Engineer: What is the target, and where on it does the binder sit?

Analyst: It is a PPOX class F420-dependent oxidoreductase, possibly one domain of it; enzymes of this class work with the cofactor F420. The binder is a minibinder of 86 residues. Every structure here, and every change in binding, is computed by a prediction model, not measured in a lab.
Target sequence: MAVKLTDEQAKLLRDAKSFIHLATINKDGSPQVSPVWVDFDGTNVVINSEQKRRKVRNMKRDPRVSFSVQDPANPYHYVEIRGRVIEITPNGGFEGIDRLAKKYMGVDKYPGNQPGDVRVIIKIEPEHITGMG

Engineer: And the design we begin from?

Analyst: This is the first reference, meaning the best design so far.
Starting sequence: GEEEEFEEAIELLMEILEEDDNDQEELEAMEELLMMLLQLVVRSGMSEETKAYMMMFIPDLLEEVDDQLVDLEEEELEEQEAEESS

Computed backbone of the complex, before any changes:
């Protein structure tokens, strides 16, 4: 069932230049973990990726995910979230990565897109939250 | 200078990965090159802004290399299983 983040936890995802370390499930059941830029829309965790990446294929096949995120200013302050992917959409995907590029890099346009890329917005509903600090 | 050389190397690797026809030896060589570039960026005299750009792109390229390596491994296993069942 969905749970709410505290204001402090939400700020760590929305405002800080933090990286979540996102775990997804490979086809054979083994874990994949990678650092990802993050946003928060007031209810759900929001990330952006290119549609062909293995983590996206994993999330389409099995929506169960988990991640930790450390406060960049304090390594003992972190949040761990277990959640479920509830939406993967290309709608607004390029605008979404541009918003993240503005947050993390201070630029209006994400410079890393290649010809043929399709950016997807991925929404993760939190189901369980723990952490320290 | 040094920044231009790194940008050229990254652009070339991006072009090679885009073709998506690399074999395992090529992908492993790219992985080693990208790991070496990371170390060089950390120790470089580049501006902090340029380092931030490089420290963002190189790990993303490493993940794409790993995605392609896993894809190749899965294709090889599927071919072996098909041959064994025929």
């Amino acid at each position: 069932m969905a749970v709410k983040l505290t204001d402090e936890q939400a700020k760590l995802l929305r405002d800080a230049k933090s990286f979540i370390h996102l775990a997804t499930i490979n086809k054979d059941g083994s874990p994949q973990v990678s650092p990802v830029w993050v946003d928060f829309d007031g209810t759900n965790v929001v990330i952006n990726s290119e549609q062909k990446r293995r983590k996206v294929r994993n999330m389409k096949r099995d929506p169960r995910v988990s991640f930790s995120v450390q406060d960049p200013a304090n390594p003992y302050h972190y949040v761990e979230i277990r959640g479920r992917v509830i939406e993967i959409t290309p709608n607004g995907g390029f605008e979404g990565i541009d918003r993240l590029a503005k947050k993390y890099m201070g630029v209006d346009k994400y410079p890393g897109n290649q010809p043929g890329d399709v950016r997807v917005i991925i929404k993760i509903e939190p189901e369980h939250i723990t952490g320290m600090g | 200078g040094e920044e231009e050389e790194f940008e050229e190397a990254i652009e070339l690797l991006m072009e090679i990965l885009e073709e998506d026809d690399n074999d395992q030896e090529e992908l492993e060589a790219m992985e080693e090159l990208l790991m070496m570039l990371l170390q060089l960026v950390v120790r470089s005299g580049m501006s902090e802004e340029t380092k931030a750009y490089m420290m963002m792109f190189i790990p993303d390229l490493l993940e794409e290399v790993d995605d392609q390596l896993v894809d190749l491994e899965e294709e090889e296993l599927e071919e072996q299983e098909a041959e064994e069942s025929s």
Its helices 1 and 3 face the target. The site has a basic side, with K27, R53, R54, K55 and R57, and a more nonpolar side, with W37, M105, V107, Y110 and P111. Q114 and D117 lie at the edge near helix 1.

Engineer: The first mutant is Y53N/V70A, both in helix 3. How does it do?

Analyst: The pair is predicted to be harmful. In the reference, Y53 rests on the target's M105 and V70 on its R54. The mutant has no pose reliable enough to read new contacts from. Both mutations shrink nonpolar surface, which may be the problem, but the two can't be separated. The reference stays.

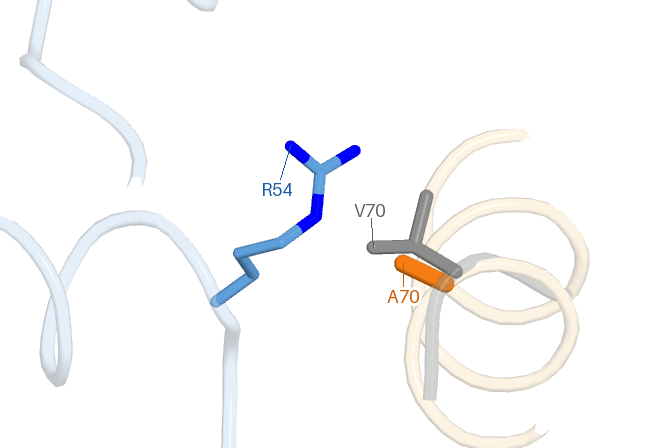
V70A near the target's R54, with the mutant laid onto the earlier design's pose; old side chain gray, new one orange, target residues blue. The close-ups each come from a single predicted structure, whose polar contacts are dashed; the text follows the consensus of the predictions, so the two can differ.

Engineer: Next is E18L/D66Y, with E18 in helix 1 and D66 in helix 3.

Analyst: Predicted to be harmful, so the reference is unchanged. E18 sits near the target's D117, a like charge, while D66 forms a salt bridge with R54. The mutant's pose is too uncertain to show what L18 or Y66 does. Losing the acid opposite R54 is a plausible cost, and easing the repulsion at D117 doesn't visibly make up for it.

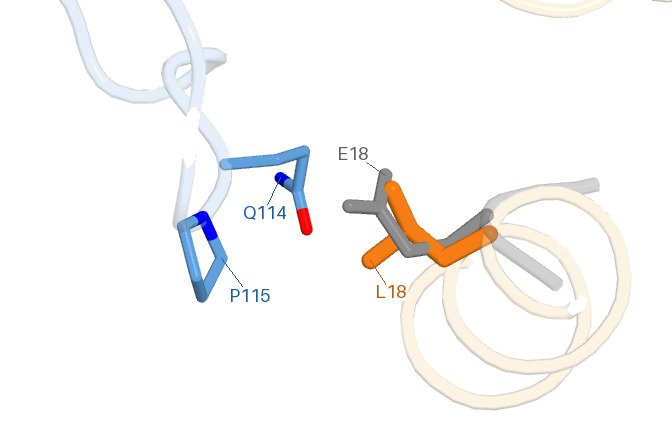
E18L, with the target's Q114 and P115.

Engineer: What about Y53N/D71L, both in helix 3?

Analyst: This mutant, too, is predicted to be harmful and is dropped. Y53 packs against M105, and D71 pairs with the target's R57. Leucine can't form a salt bridge, and asparagine is smaller and more polar than tyrosine. Either change could hurt, and without a dependable pose the blame can't be divided.

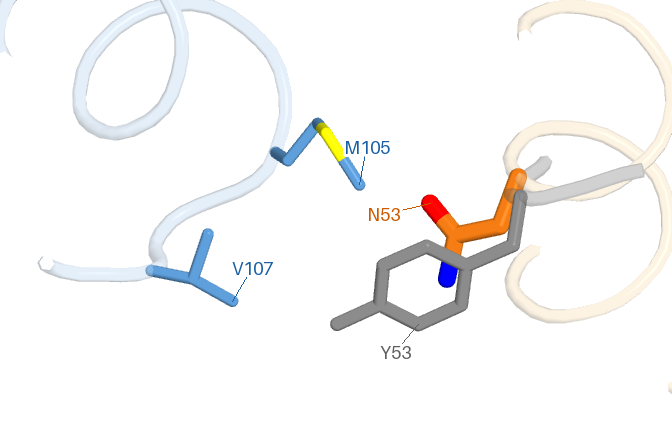
Y53N beside the target's M105 and V107, with the mutant laid onto the earlier design's pose.

Engineer: Then E18K/E63D, one mutation in helix 1 and one in helix 3.

Analyst: The combination is predicted to be harmful, and the reference holds. K18 would put a positive charge near D117, which sounds favorable. E63, though, bridges both R53 and K55, and aspartate keeps the charge on a shorter side chain. Reduced reach may matter, but the model gives no trustworthy contacts to confirm it.

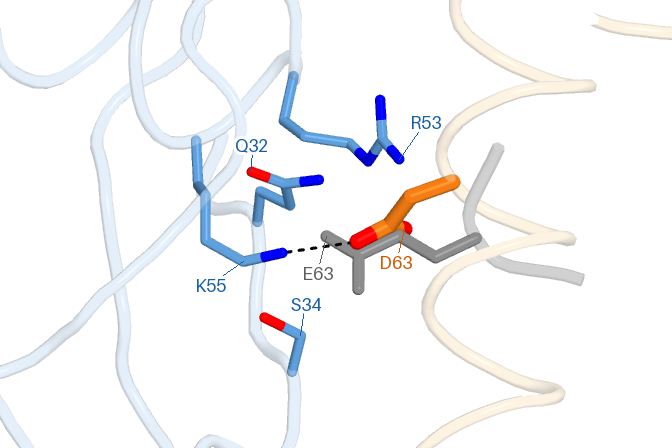
E63D, with the target's Q32, S34, R53 and K55.

Engineer: E63N/E74Y, both in helix 3?

Analyst: Again the forecast is harmful, with no change of reference. N63 has no charge to offer R53 and K55, a likely loss. E74 only grazes the target's K27 beforehand, so its contacts suggest less at stake there. The mutant's own pose is unclear.

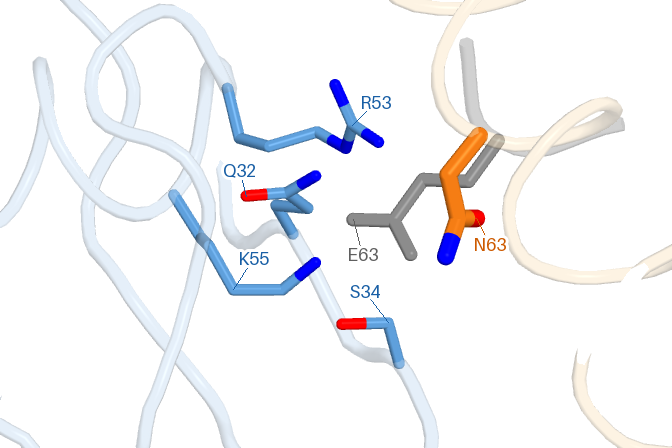
E63N, with the target's Q32, S34, R53 and K55.

Engineer: And E63D/D66Y, on the same helix?

Analyst: That pair is predicted to be strongly harmful. It disturbs two acids at once: E63, which bridges R53 and K55, and D66, which bridges R54. Weakening the charge match on the basic side would fit the result, though no reliable pose shows it. The starting design is still the reference.

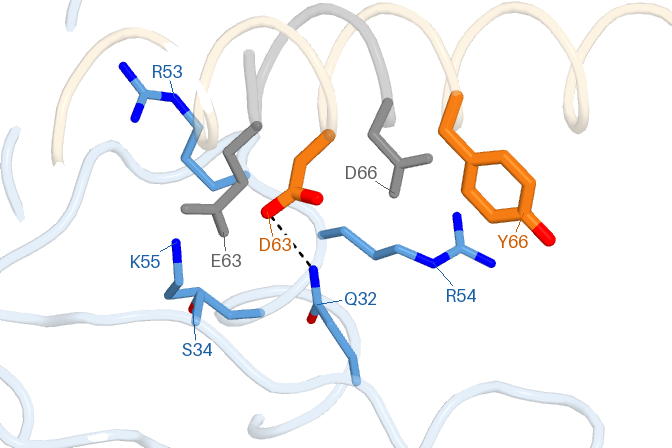
E63D and D66Y, with the target's Q32, S34, R53, R54 and K55.

Engineer: Now M56V/V70L, again in helix 3.

Analyst: This one is predicted to be strongly helpful, so both mutations carry forward. V56 keeps M56's packing on W37 and M105 but loses Y110, which F57 now covers. L70 still packs on R54, perhaps covering more of it with its larger side chain. E63 gains a hydrogen bond to S34 and E64 a salt bridge with R53, while D66 and D67 lose theirs with R54. The pair doesn't show which mutation matters more.

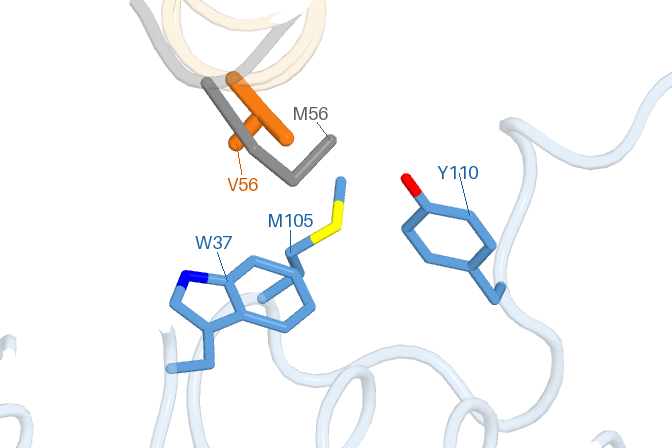
M56V, with the target's W37, M105 and Y110.

Engineer: On that new reference, E18Y/Y53I, in helices 1 and 3?

Analyst: Predicted to be harmless, neither gain nor loss, so it isn't adopted. E18 only brushes Q114 and P115, and Y18 finds no steady contact. Y53 packs on P111 in this reference; I53 packs on M105 instead, and F57 lets go of Y110. One nonpolar contact replacing another may explain the even result.

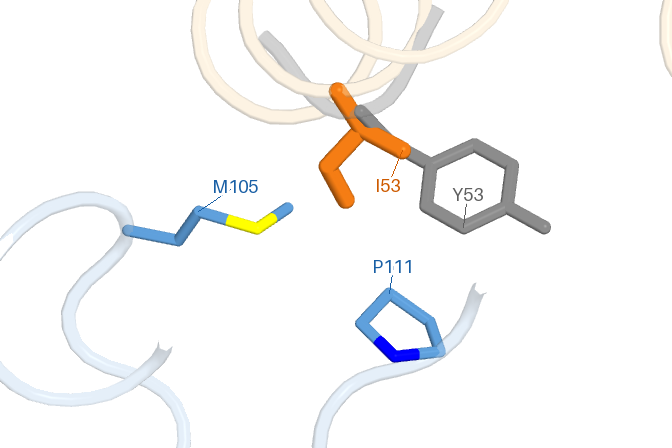
Y53I, with the target's M105 and P111.

Engineer: F57L/E64I, both in helix 3?

Analyst: Also predicted to be harmless, and the reference stays. F57 packs on Y110, P111 and G112, whereas L57 just grazes G112. E64 trades its salt bridge with R53 for I64's packing on the same residue. V56 picks up Y110 and E63 packs on R53, but E63 loses S34, and D67 loses Q32 and its salt bridge with R53. Gains and losses may roughly cancel.

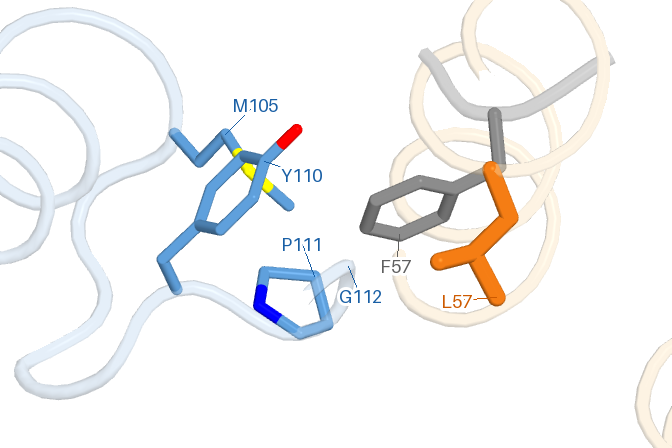
F57L, with the target's M105, Y110, P111 and G112.

Engineer: M14Y/F57L, in helices 1 and 3?

Analyst: Predicted to be helpful, and both mutations join the reference. Y14 packs on Q114 as M14 did, now with an aromatic ring. L57 touches P111, G112 and Q114 only lightly, while V56 gains Y110 and P111 but loses W37. E63 swaps its S34 hydrogen bond for packing on R53, and D60 loses its salt bridge there. The contacts don't single out a cause.

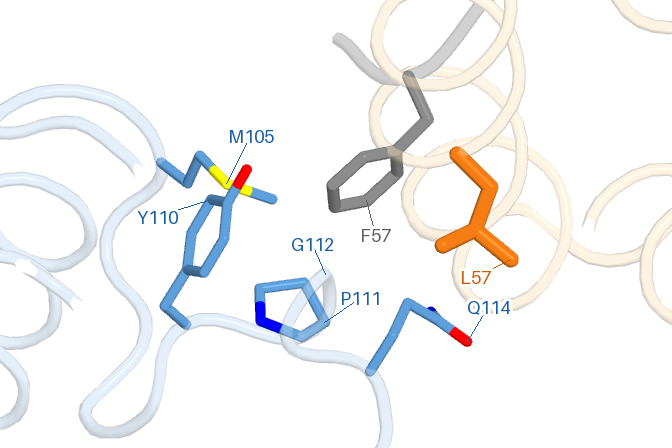
F57L, with the target's M105, Y110, P111, G112 and Q114.

Engineer: D67E/L70A, both in helix 3?

Analyst: Strongly harmful, by prediction; the reference stands. D67 bridges R53, and its side chain bonds to R54's backbone and packs on R54. E67 reaches K52 and R53 instead, close to the like-charged E50 of the target. A70 hardly touches R54 or R57, where L70 packed on R54. The pose shifts: D60 and E63 gain bridges to R53, but D71 and E74 lose theirs to R54. Alanine's small size probably contributes, though D67E came with it.

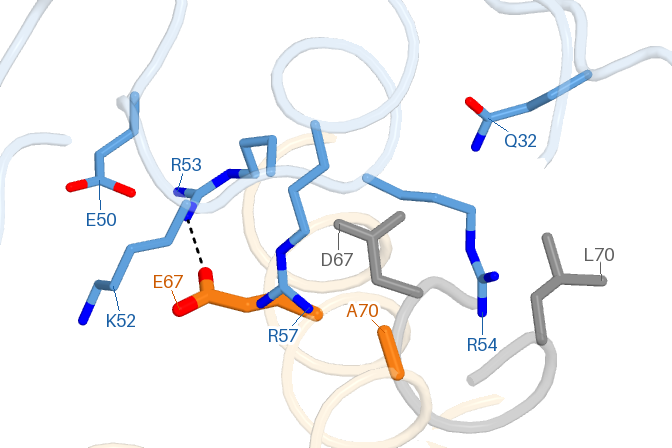
D67E and L70A, with the target's Q32, E50, K52, R53, R54 and R57.

Engineer: L57N/E74D, same helix?

Analyst: Predicted to be harmless, and not carried forward. L57's light contacts give way to N57's hydrogen bonds with Q114 and the backbone of P111. D74 keeps E74's salt bridge with R54 but not its packing. New polar contacts may be offsetting lost nonpolar ones.

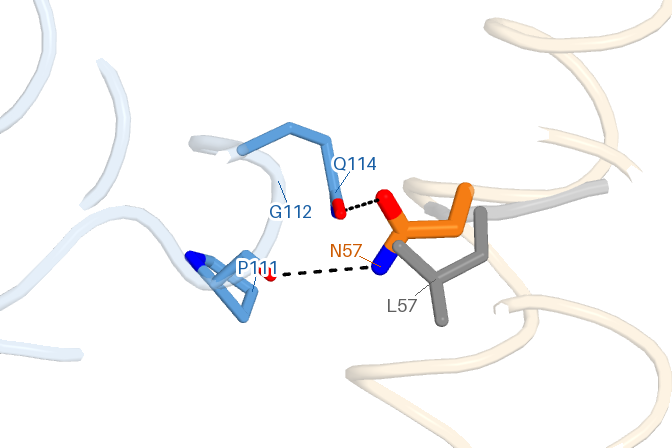
L57N, with the target's P111, G112 and Q114.

Engineer: Y14Q/E63D, in helices 1 and 3?

Analyst: The prediction is strongly harmful, so the reference is kept. Q14 still packs on Q114 and adds hydrogen bonds to it and to G112's backbone. D63, however, loses E63's packing on R53 and salt bridge with K55, and bonds to Q32 instead. The whole pose differs, so the cause isn't isolated; the lost K55 bridge is one likely part.

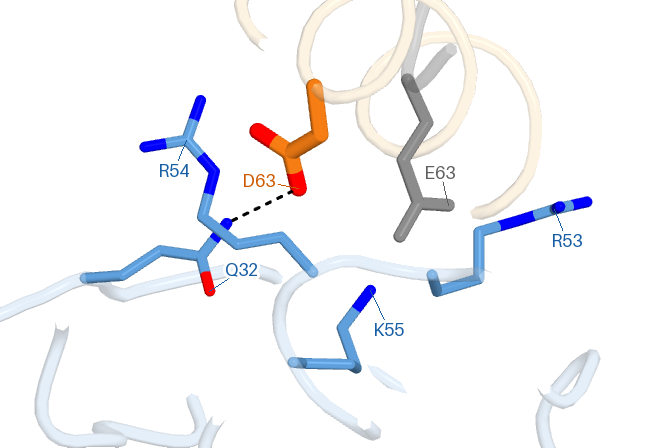
E63D, with the target's Q32, R53, R54 and K55.

Engineer: E64L/D67L, both in helix 3?

Analyst: Strongly harmful is the forecast, with the reference unchanged. E64 packs on and bridges R53; D67 bridges R53 and holds R54 by packing and a backbone hydrogen bond. Replacing two acids beside arginines with leucines probably costs too much charge pairing. No dependable mutant pose emerges.

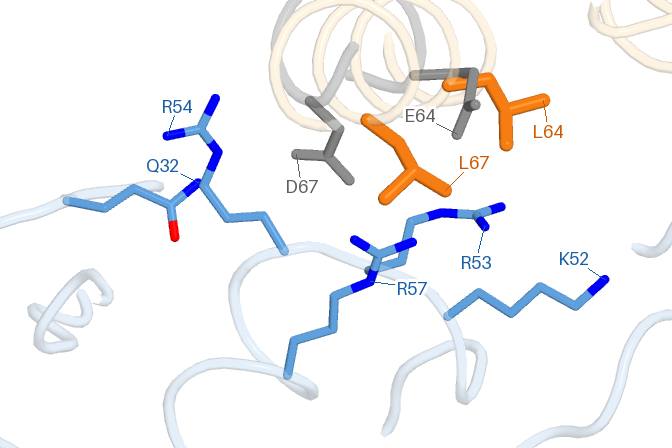
E64L and D67L, with the target's Q32, K52, R53, R54 and R57.

Engineer: L70I/E78T, again in helix 3?

Analyst: Predicted to be harmful, and set aside. I70 still packs on R54, so its listed contact survives. T78 has no steady contact, whereas E78 bridges K27. That lost charge pair is the clearer suspect, but I70 can't be cleared.

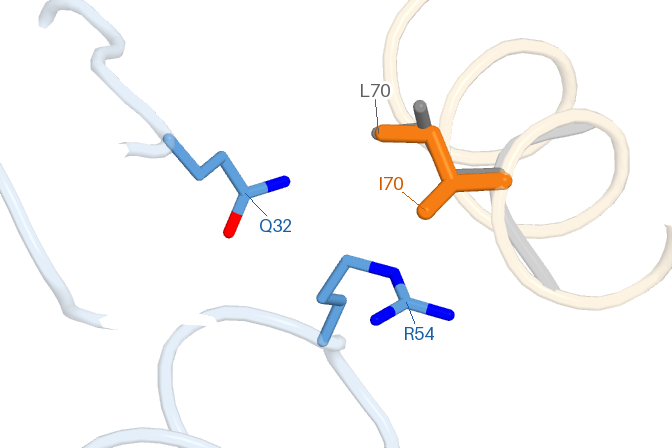
L70I, with the target's Q32 and R54.

Engineer: D67N/L70A?

Analyst: Strongly harmful, the model predicts, and the reference remains. N67 lacks the charge for D67's bridge to R53. It packs on K52 and bonds to R53's backbone, while its own backbone bonds to R57. A70 only skims R54 and R57. E63, D66 and E73 gain salt bridges, but E64 loses R53 and D71 loses R54. Lost charge and lost bulk could both count.

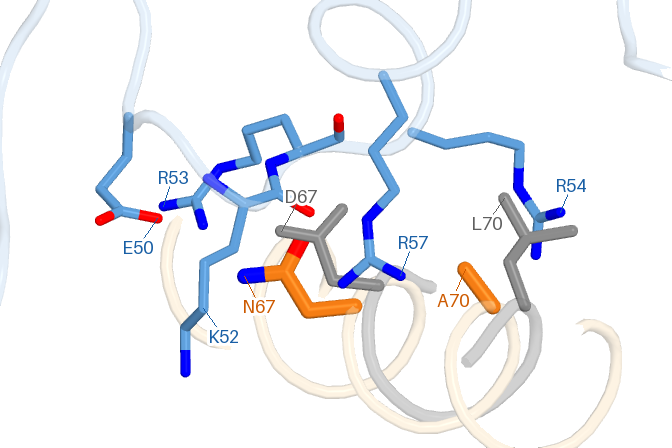
D67N and L70A, with the target's E50, K52, R53, R54 and R57 and the old binder laid onto the new pose.

Engineer: E64Q/D71E, also in helix 3?

Analyst: The pair is predicted to be harmful and goes no further. Uncharged Q64 merely skims R53 and Q114, and E71 skims R57, where D71 bridged R54 and R57. D60, E63 and D66 gain bridges to the arginines, yet D67 loses its hold on R54 and E74 its bridge there. Loss of E64's charge may contribute, but so may the change at 71.

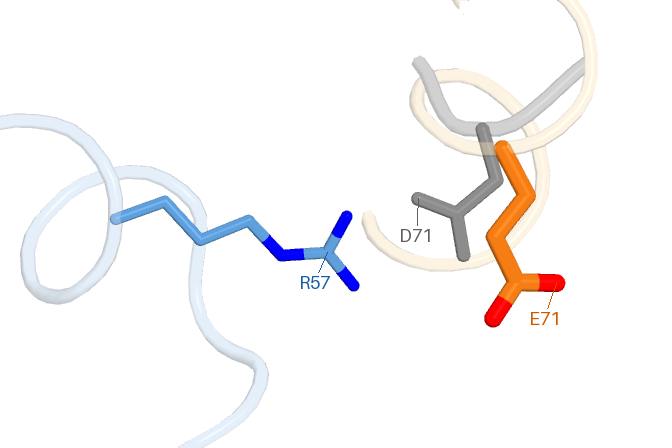
D71E, with the target's R57 and the old binder laid onto the new pose.

Engineer: E18Y/E64I, in helices 1 and 3?

Analyst: Predicted to be helpful, and both mutations are kept. E18 has no steady contact in the reference; Y18 packs on Q114 and D117 and hydrogen-bonds to D117. I64 keeps the packing on R53 but gives up the salt bridge, which D60 now supplies. Y53 gains M105, V56 swaps P111 for W37, and D67 loses its bridge to R53. An uncharged, polar aromatic probably suits D117 better than an acid does. Each mutation had been harmless in another pair, so context matters.

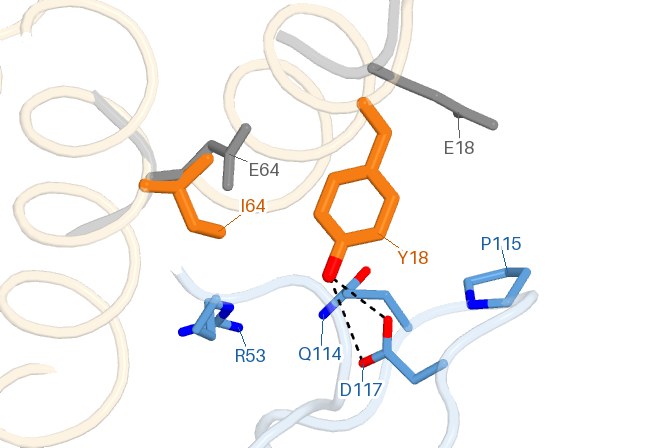
E18Y and E64I, with the target's R53, Q114, P115 and D117.

Engineer: So which design ends up best?

Analyst: This last one, predicted to be far better than the start. It carries M14Y, E18Y, M56V, F57L, E64I and V70L.
Final sequence: GEEEEFEEAIELLYEILYEDDNDQEELEAMEELLMMLLQLVVRSGMSEETKAYMMVLIPDLLEIVDDQLLDLEEEELEEQEAEESS

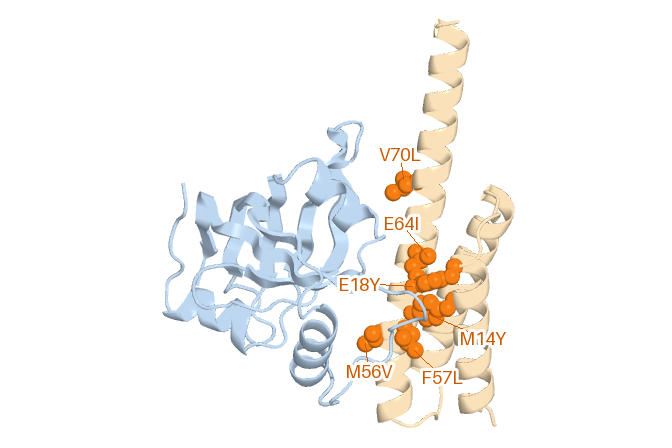
The whole final complex, target pale blue and binder pale orange, with the side chains that differ from the start as orange spheres.

Engineer: What does this target want from a binder?

Analyst: The predictions favor an acidic helix 3 against the basic side: E63 for R53 and K55, D67 for R54, D71 for R54 and R57, and E78 for K27. Charge alone may not be enough, since E63D, D67E and D71E appear only in harmful pairs. D66Y also appears only in harmful pairs. Position 74 seems freer, as E74D is in a harmless one.

Among the acids, position 70 favors leucine over R54; alanine and isoleucine occur only in harmful pairs. Position 64 accepts isoleucine, but not clearly leucine or glutamine. On the nonpolar side, keep Y53 and V56 near W37, M105 and Y110, and avoid asparagine at 53. Position 57 looks tolerant. On helix 1, tyrosines at 14 and 18 suit Q114 and D117. Nearly all of this rests on paired mutations, so single mutants would be the way to test each lesson.